# Reading a nanobody interface on a LytR/AlgR regulator

The binder covers a patch of β-strands and neighbouring loops on a LytR/AlgR family response regulator transcription factor from an unclassified Algoriphagus. This surface mixes aromatic and aliphatic side chains with charged ones.

The target sequence, which may be a single domain of the protein: MDNKKANTSAIHNNLFIRENGCLIKIKIDEIEFINTEDVNLKIYLKSKQYTLRNPVKDLMRKLPENQFKKVHKFYIVNLKNIETIKRTEIKINRVIIPLSRHYYNEISTSIKKQTISRNQIQ

The starting binder, a nanobody of 119 residues: QVQLQESGGGLVQAGGSLRLSCAASGTILGDYAVGWYRQAPGKQREWVAGIFAGGSTHYADFVKGRFTISRDNAKNTVFLQMNSLKPEDTAVYYCNRGAIHTSRTDGPWGKGTQVTVSS

This is the structural model for those sequences.
Amino acid sequence: MDNKKANTSAIHNNLFIRENGCLIKIKIDEIEFINTEDVNLKIYLKSKQYTLRNPVKDLMRKLPENQFKKVHKFYIVNLKNIETIKRTEIKINRVIIPLSRHYYNEISTSIKKQTISRNQIQ
Amino acid sequence: QVQLQESGGGLVQAGGSLRLSCAASGTILGDYAVGWYRQAPGKQREWVAGIFAGGSTHYADFVKGRFTISRDNAKNTVFLQMNSLKPEDTAVYYCNRGAIHTSRTDGPWGKGTQVTVSS
């Protein structure tokens, strides 16, 4: 008989960033992926992007630990928004993101419990 | 510093062919997805084709069958072979590395290479 606080997940689904002197609220579940190549991070949502000057580690501390995974030296994806995973690419919405072999093995492990296997016939 | 340079554009008659090159310095293109994009006068930049590290290729609907994207890792170069060119293919063509954005455009962008198809 576990008690769970439903509002805890909703309260923690928000990220606040500063852009042009304003604090902007971003719903964490709506983040599709993050591009880390430039000194400024780019956070991509379905129809919008934001720029953040903070280090990647500061951003990752504000995000749910098991929801965002690095898939390339310059890309972090929200696992909730992945449409397909192939050996060298991930599709999210209308973007196809490169996937390094090293990270393919890690992301496959991260979603293993949520993966339906063909070799289980009952 | 990463630099991508587009070349191979020019003036060609309808039905003709051109081969565009995207050469890189300061990065190994073989580790990335590379996309070709184009921008015609008065229009938004649009995705044309992409190639991924594993060799998979993707094409916009309007160019599928006429263009072929390829990669030569020894030359650190990505090519776009354009056949059966039409006047509506007239645009500045750009390459970029990283995620392939099929419905929006990210920078940074180089100067590109002009393709002009005369009727």

Residues are numbered sequentially along each chain, not by an antibody scheme. All structures and binding changes here come from computation, not from experiment. Each variant carries one or more swaps in the binder and is compared with the parent, the best design up to that point.

## 1. What does S56G do in CDR2?

Predicted affinity is lower with S56G. In the parent, the binder's Ser56 hydrogen-bonds to the target's Glu89. Glycine has no hydroxyl to offer and loosens the backbone, and the variant cannot be placed reliably on the target. Either change could contribute. Ser56 stays.

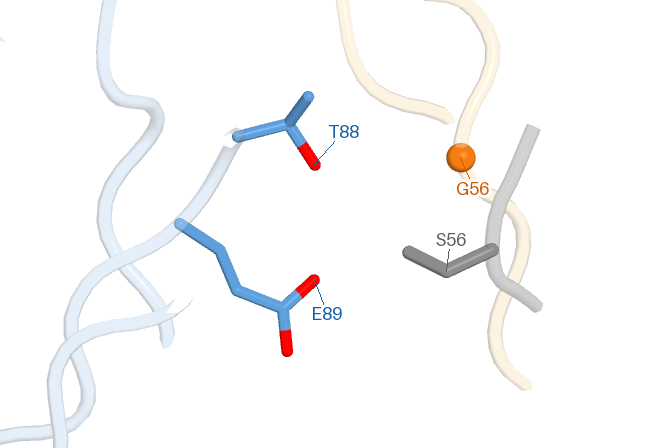
S56G is shown near the target's Thr88 and Glu89, with the old side chain gray, the new one orange and target residues blue. Each close-up shows one of several predicted models, with close polar atoms joined by dashes; the text goes by what most predictions agree on, which may be fewer bonds.

## 2. How do Y32F and I100M fare together?

Together, Y32F and I100M lower predicted affinity. The parent's Tyr32, in CDR1, rests against the target's His72 and Phe74, while Ile100, in CDR3, pairs its backbone with that of the target's Ile96. The variant has no dependable binding position, and neither swap can be singled out as the cause. The parent is kept.

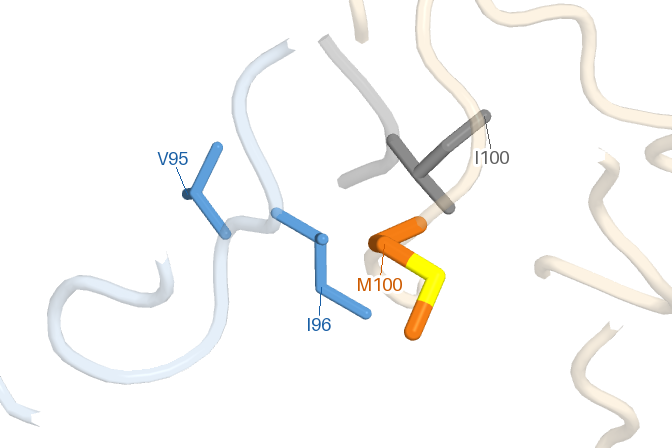
I100M appears beside the target's Val95 and Ile96, with the variant laid onto the parent's pose.

## 3. What comes of combining I100M with S103G?

Predicted affinity is higher with I100M and S103G, and this variant becomes the parent. Met100 keeps the backbone pairing with the target's Ile96, while Gly103 gives up serine's contact with the target's Arg94.

Elsewhere, the binder's Trp47 meets Ile96 and its Asp106 hydrogen-bonds to the target's Asn35. The binder's Thr102 loses its hydrogen bonds to Arg94, and its Arg104 loses a salt bridge to the target's Glu32. These mixed changes do not clearly explain the gain or assign it to one swap.

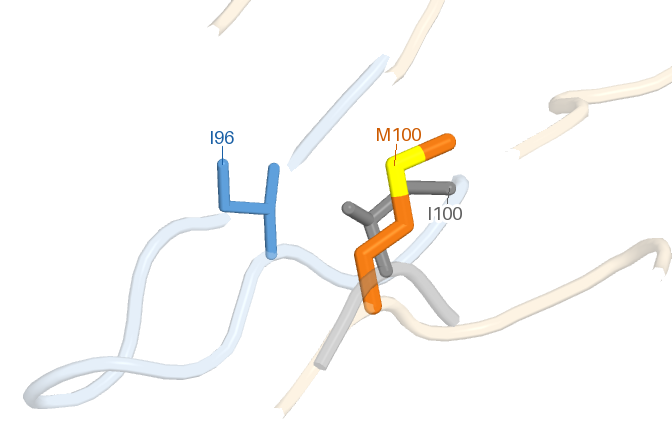
I100M is shown with the target's Ile96.

## 4. What happens with F52V in CDR2?

F52V raises predicted affinity and is carried forward. Phe52 lies across the target's Glu89, Ile96 and Pro98, whereas the smaller valine keeps only Glu89. The binder's Asp31 gains a backbone hydrogen bond to the target's His72, and Thr102 regains its bonds to Arg94.

The binder also loses the contacts of Ala33 with Pro98 and Trp47 with Ile96, along with Ser56's bond to Glu89, so that bond is not indispensable. Removing the ring may let the other loops settle more favorably.

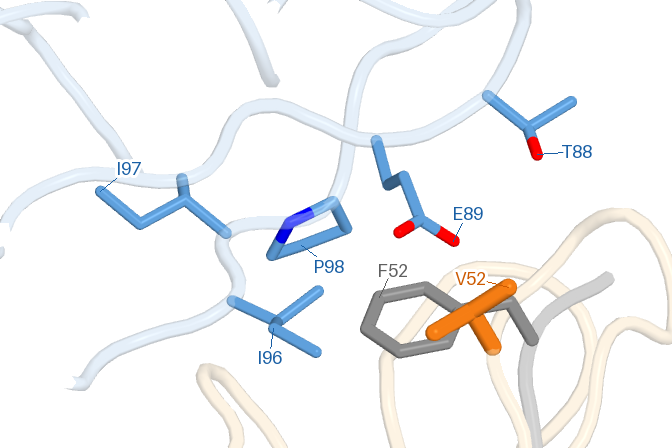
F52V is drawn among the target's Thr88, Glu89, Ile96, Ile97 and Pro98.

## 5. How does G98L affect CDR3?

With G98L, predicted affinity is far lower. The binder's Gly98 only grazes the target's Tyr75 and Pro98, and with leucine there no convincing complex emerges. Leucine could in principle suit such hydrophobic neighbours, but the loop probably runs too close to fit it. Glycine remains.

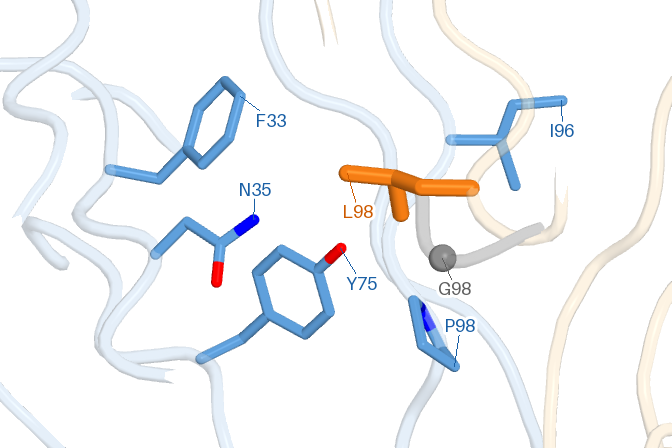
G98L, laid onto the parent's pose, is shown with the target's Phe33, Asn35, Tyr75, Ile96 and Pro98.

## 6. What is the effect of A53L?

A53L gives much lower predicted affinity and is dropped. The binder's Ala53, in CDR2, lightly brushes the target's Thr88. The leucine variant's placement is uncertain, which suggests that this turn has little room for a bulky, branched side chain.

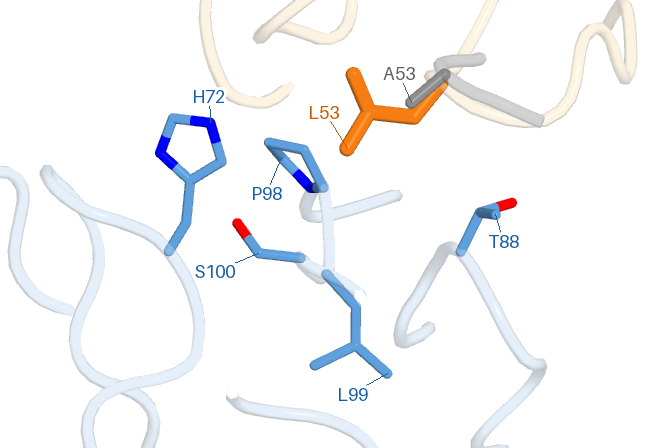
A53L is shown near the target's His72, Thr88, Pro98, Leu99 and Ser100.

## 7. What follows from G107S?

Predicted affinity falls steeply with G107S, so the parent stands. Gly107, late in CDR3, has no lasting contact with the target, yet the serine variant finds no reliable fit. Contacts do not explain this. Glycine can adopt backbone angles that other residues resist, and the loop may depend on that.

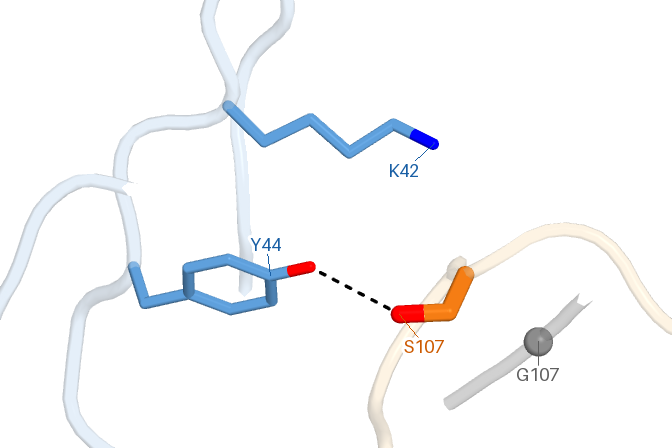
G107S appears with the target's Lys42 and Tyr44.

## 8. What does D31Y do in CDR1?

D31Y leaves predicted affinity about the same. The binder's residue 31 hydrogen-bonds to the target's His72 through its backbone, whether it is aspartate or tyrosine. That probably explains why such different side chains are tolerated. The parent keeps Asp31.

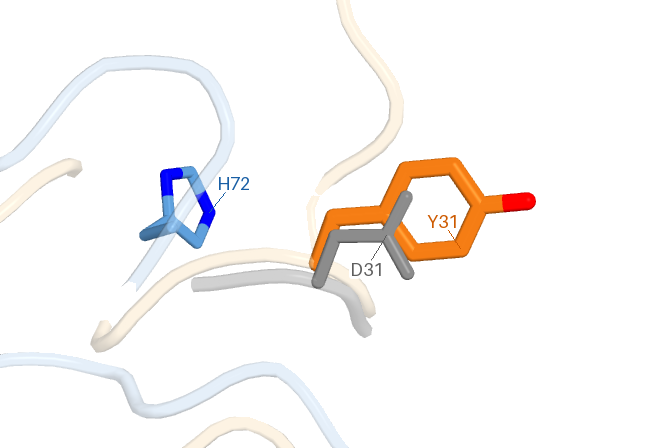
D31Y is shown beside the target's His72.

## 9. How does the design respond to H101L?

H101L brings a large drop in predicted affinity. The parent's His101, in CDR3, nestles against the target's Tyr44 and Val95, but the leucine variant has no well-defined position. Hydrophobicity alone seems insufficient here, and histidine's flat, polar ring may suit the neighbouring tyrosine better. His101 is retained.

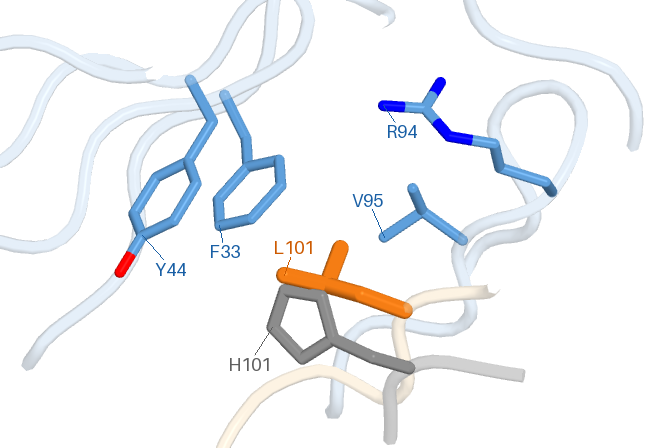
H101L is drawn with the target's Phe33, Tyr44, Arg94 and Val95.

## 10. What happens with Y32E?

Predicted affinity is far lower with Y32E, which is discarded. Tyr32 leans on the target's His72 and Phe74, while glutamate holds no consistent contact. The binder shifts, losing the hydrogen bonds from its Asp31 to His72 and from its Thr102 to Arg94. A charged side chain is likely a poor partner for these rings, and the disruption reaches as far as CDR3.

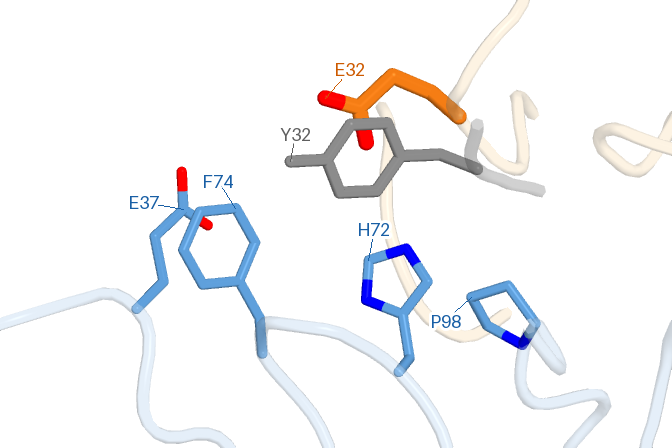
Y32E is shown with the target's Glu37, His72, Phe74 and Pro98.

## 11. What do V52H and A99P do as a pair?

V52H with A99P lowers predicted affinity sharply, and neither is kept. In the parent, Val52 touches the target's Glu89. Ala99 sits against the target's Tyr75 and Ile97 and makes a backbone hydrogen bond to Tyr75.

The variant cannot be docked with any certainty. Proline lacks an amide hydrogen and restricts the backbone, while histidine returns a ring to position 52, but their effects cannot be separated.

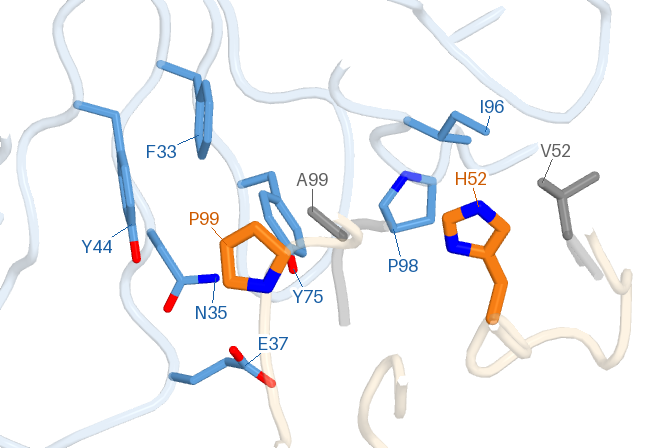
A99P and V52H are shown with target residues including Tyr44, Tyr75, Ile96 and Pro98.

## 12. How does Y32F fare alone?

On its own, Y32F gives higher predicted affinity and joins the parent. Phenylalanine lies against the target's His72 and Phe74 just as tyrosine does, so the contacts do not account for the gain. The ring appears to be the useful part, and losing the hydroxyl may spare the cost of burying a polar group. Variant 2 includes the same swap in a different background, a reminder that context matters.

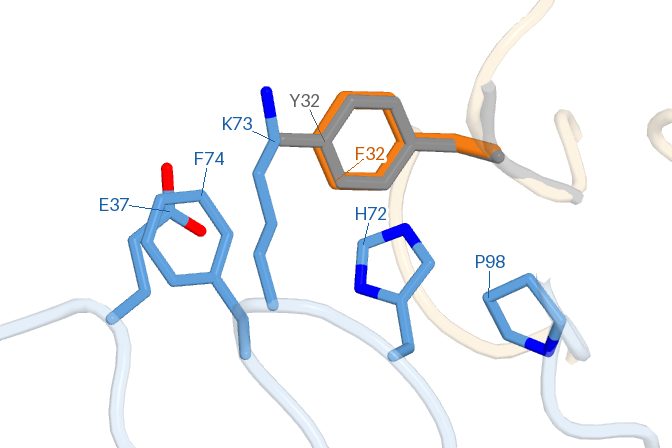
Y32F appears among the target's Glu37, His72, Lys73, Phe74 and Pro98.

## 13. What is the result of G107D?

Predicted affinity is much lower with G107D. In this parent, Gly107 just reaches the target's Lys42. Aspartate might pair with that lysine, but the variant yields no trustworthy complex. Since neutral serine also fares poorly, loop shape or crowding is a likelier cause than charge. Gly107 stays.

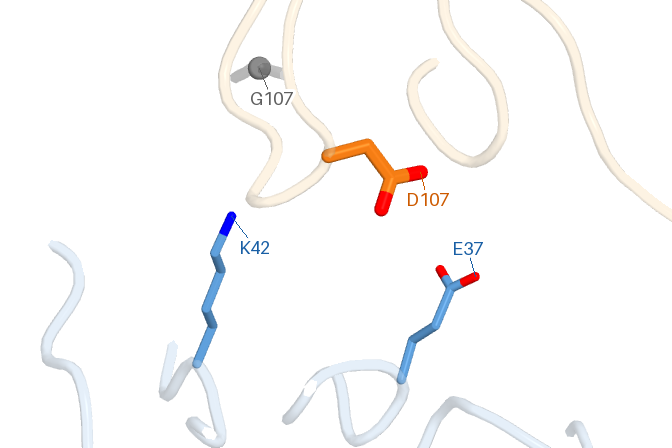
G107D is shown near the target's Glu37 and Lys42, with the variant laid onto the parent's pose.

## 14. What does A53G change?

A53G makes predicted affinity higher, giving a new parent. Ala53 has no persistent contact at this stage, whereas Gly53 skims the target's Thr88, and the binder's Ser56 recovers its hydrogen bond to Glu89. Taken with the leucine result, this suggests that a smaller, more flexible residue lets CDR2 approach the target more closely.

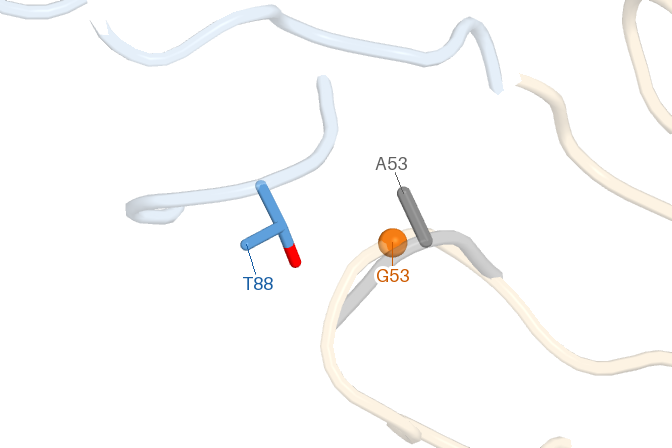
A53G is drawn beside the target's Thr88.

## 15. How does V52P turn out?

V52P sends predicted affinity far lower and is set aside. Val52 now rests on the target's Pro98, and proline trades that contact for Glu89 and Ile96, both of which the original phenylalanine also touches. Reaching those residues is evidently no guarantee of a gain. Proline's constrained backbone may distort CDR2.

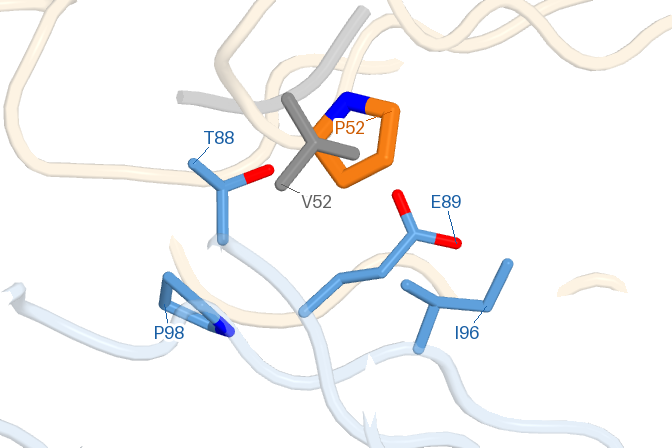
V52P is shown with the target's Thr88, Glu89, Ile96 and Pro98.

## 16. What is the effect of I28T?

Predicted affinity is essentially unchanged by I28T. Neither isoleucine nor threonine at this CDR1 position engages the target consistently, so the added polarity probably has little bearing on the interface. The parent keeps Ile28.

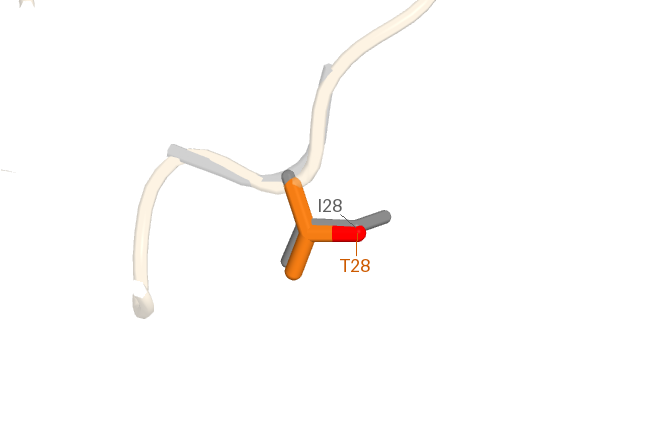
I28T is shown alone, with no target residue close enough to be drawn.

## 17. What happens with M100Q?

With M100Q, predicted affinity is far lower. The parent's Met100 both pairs with the backbone of the target's Ile96 and lies against that residue. Glutamine is similar in length and could offer the same backbone bond, yet the variant has no credible placement. Its polar amide probably suits this hydrophobic stretch less well than methionine or isoleucine. Met100 remains.

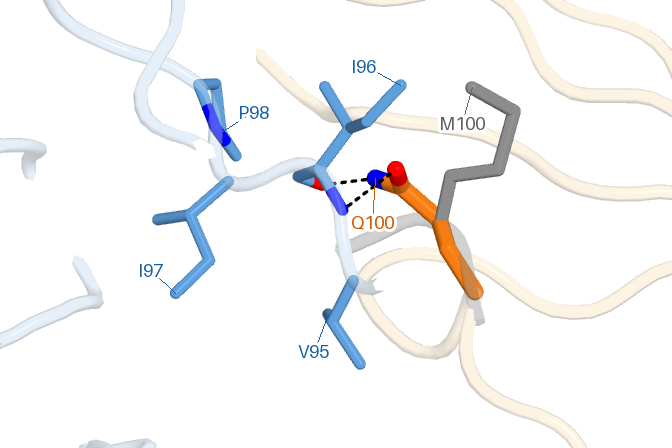
M100Q appears with the target's Val95, Ile96, Ile97 and Pro98.

## 18. What does G103S do?

G103S leaves predicted affinity roughly level, and the parent is kept. Restoring the original serine turns a glancing contact with the target's Arg94 into a fuller one, without a clear benefit. This hints that I100M matters more than S103G in variant 3, although the background has since changed.

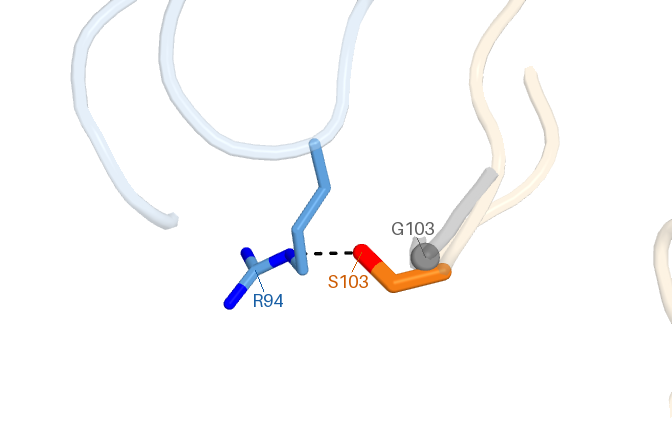
G103S is shown beside the target's Arg94.

## Which design comes out on top?

The best design is variant 14, which carries Y32F, F52V, A53G, I100M and S103G. Its predicted affinity is far higher than the starting binder's, and its interface is modelled with confidence.

Its sequence: QVQLQESGGGLVQAGGSLRLSCAASGTILGDFAVGWYRQAPGKQREWVAGIVGGGSTHYADFVKGRFTISRDNAKNTVFLQMNSLKPEDTAVYYCNRGAMHTGRTDGPWGKGTQVTVSS

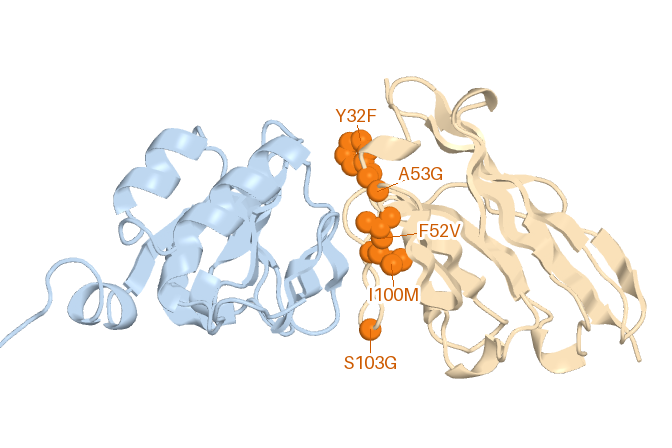
The whole final complex shows the target in pale blue and the binder in pale orange, with side chains that differ from the start as orange spheres.

## What does this target want from a binder?

The predictions favor a CDR3 that runs along the target's Arg94 to Pro98 stretch. The binder's Met100 and Thr102 pair with the backbones of Ile96 and Arg94, and position 100 does best with a hydrophobic side chain. The binder's small Ala99 fits against Tyr75 and Ile97, and its His101 ring against Tyr44 and Val95. Binder Arg97 forms a salt bridge with target Glu37, and binder Asp106 hydrogen-bonds to Tyr44, though neither is tested by a swap.

In CDR1, the predictions favor a nonpolar aromatic ring at position 32, facing the target's His72 and Phe74. In CDR2, they favor compact valine at 52 and glycine at 53, with Ser56 and His58 hydrogen-bonding to the target's Glu89. Binder positions 28, 31 and 103 tolerate the swaps tried, although Asp31 forms a salt bridge with the target's Lys73 in the final model.

The changes to avoid in the binder, by these predictions, are bulk at 53 or 98, replacing glycine at 107, negative charge at 32, a polar amide at 100, leucine at 101, proline at 52 and glycine at 56.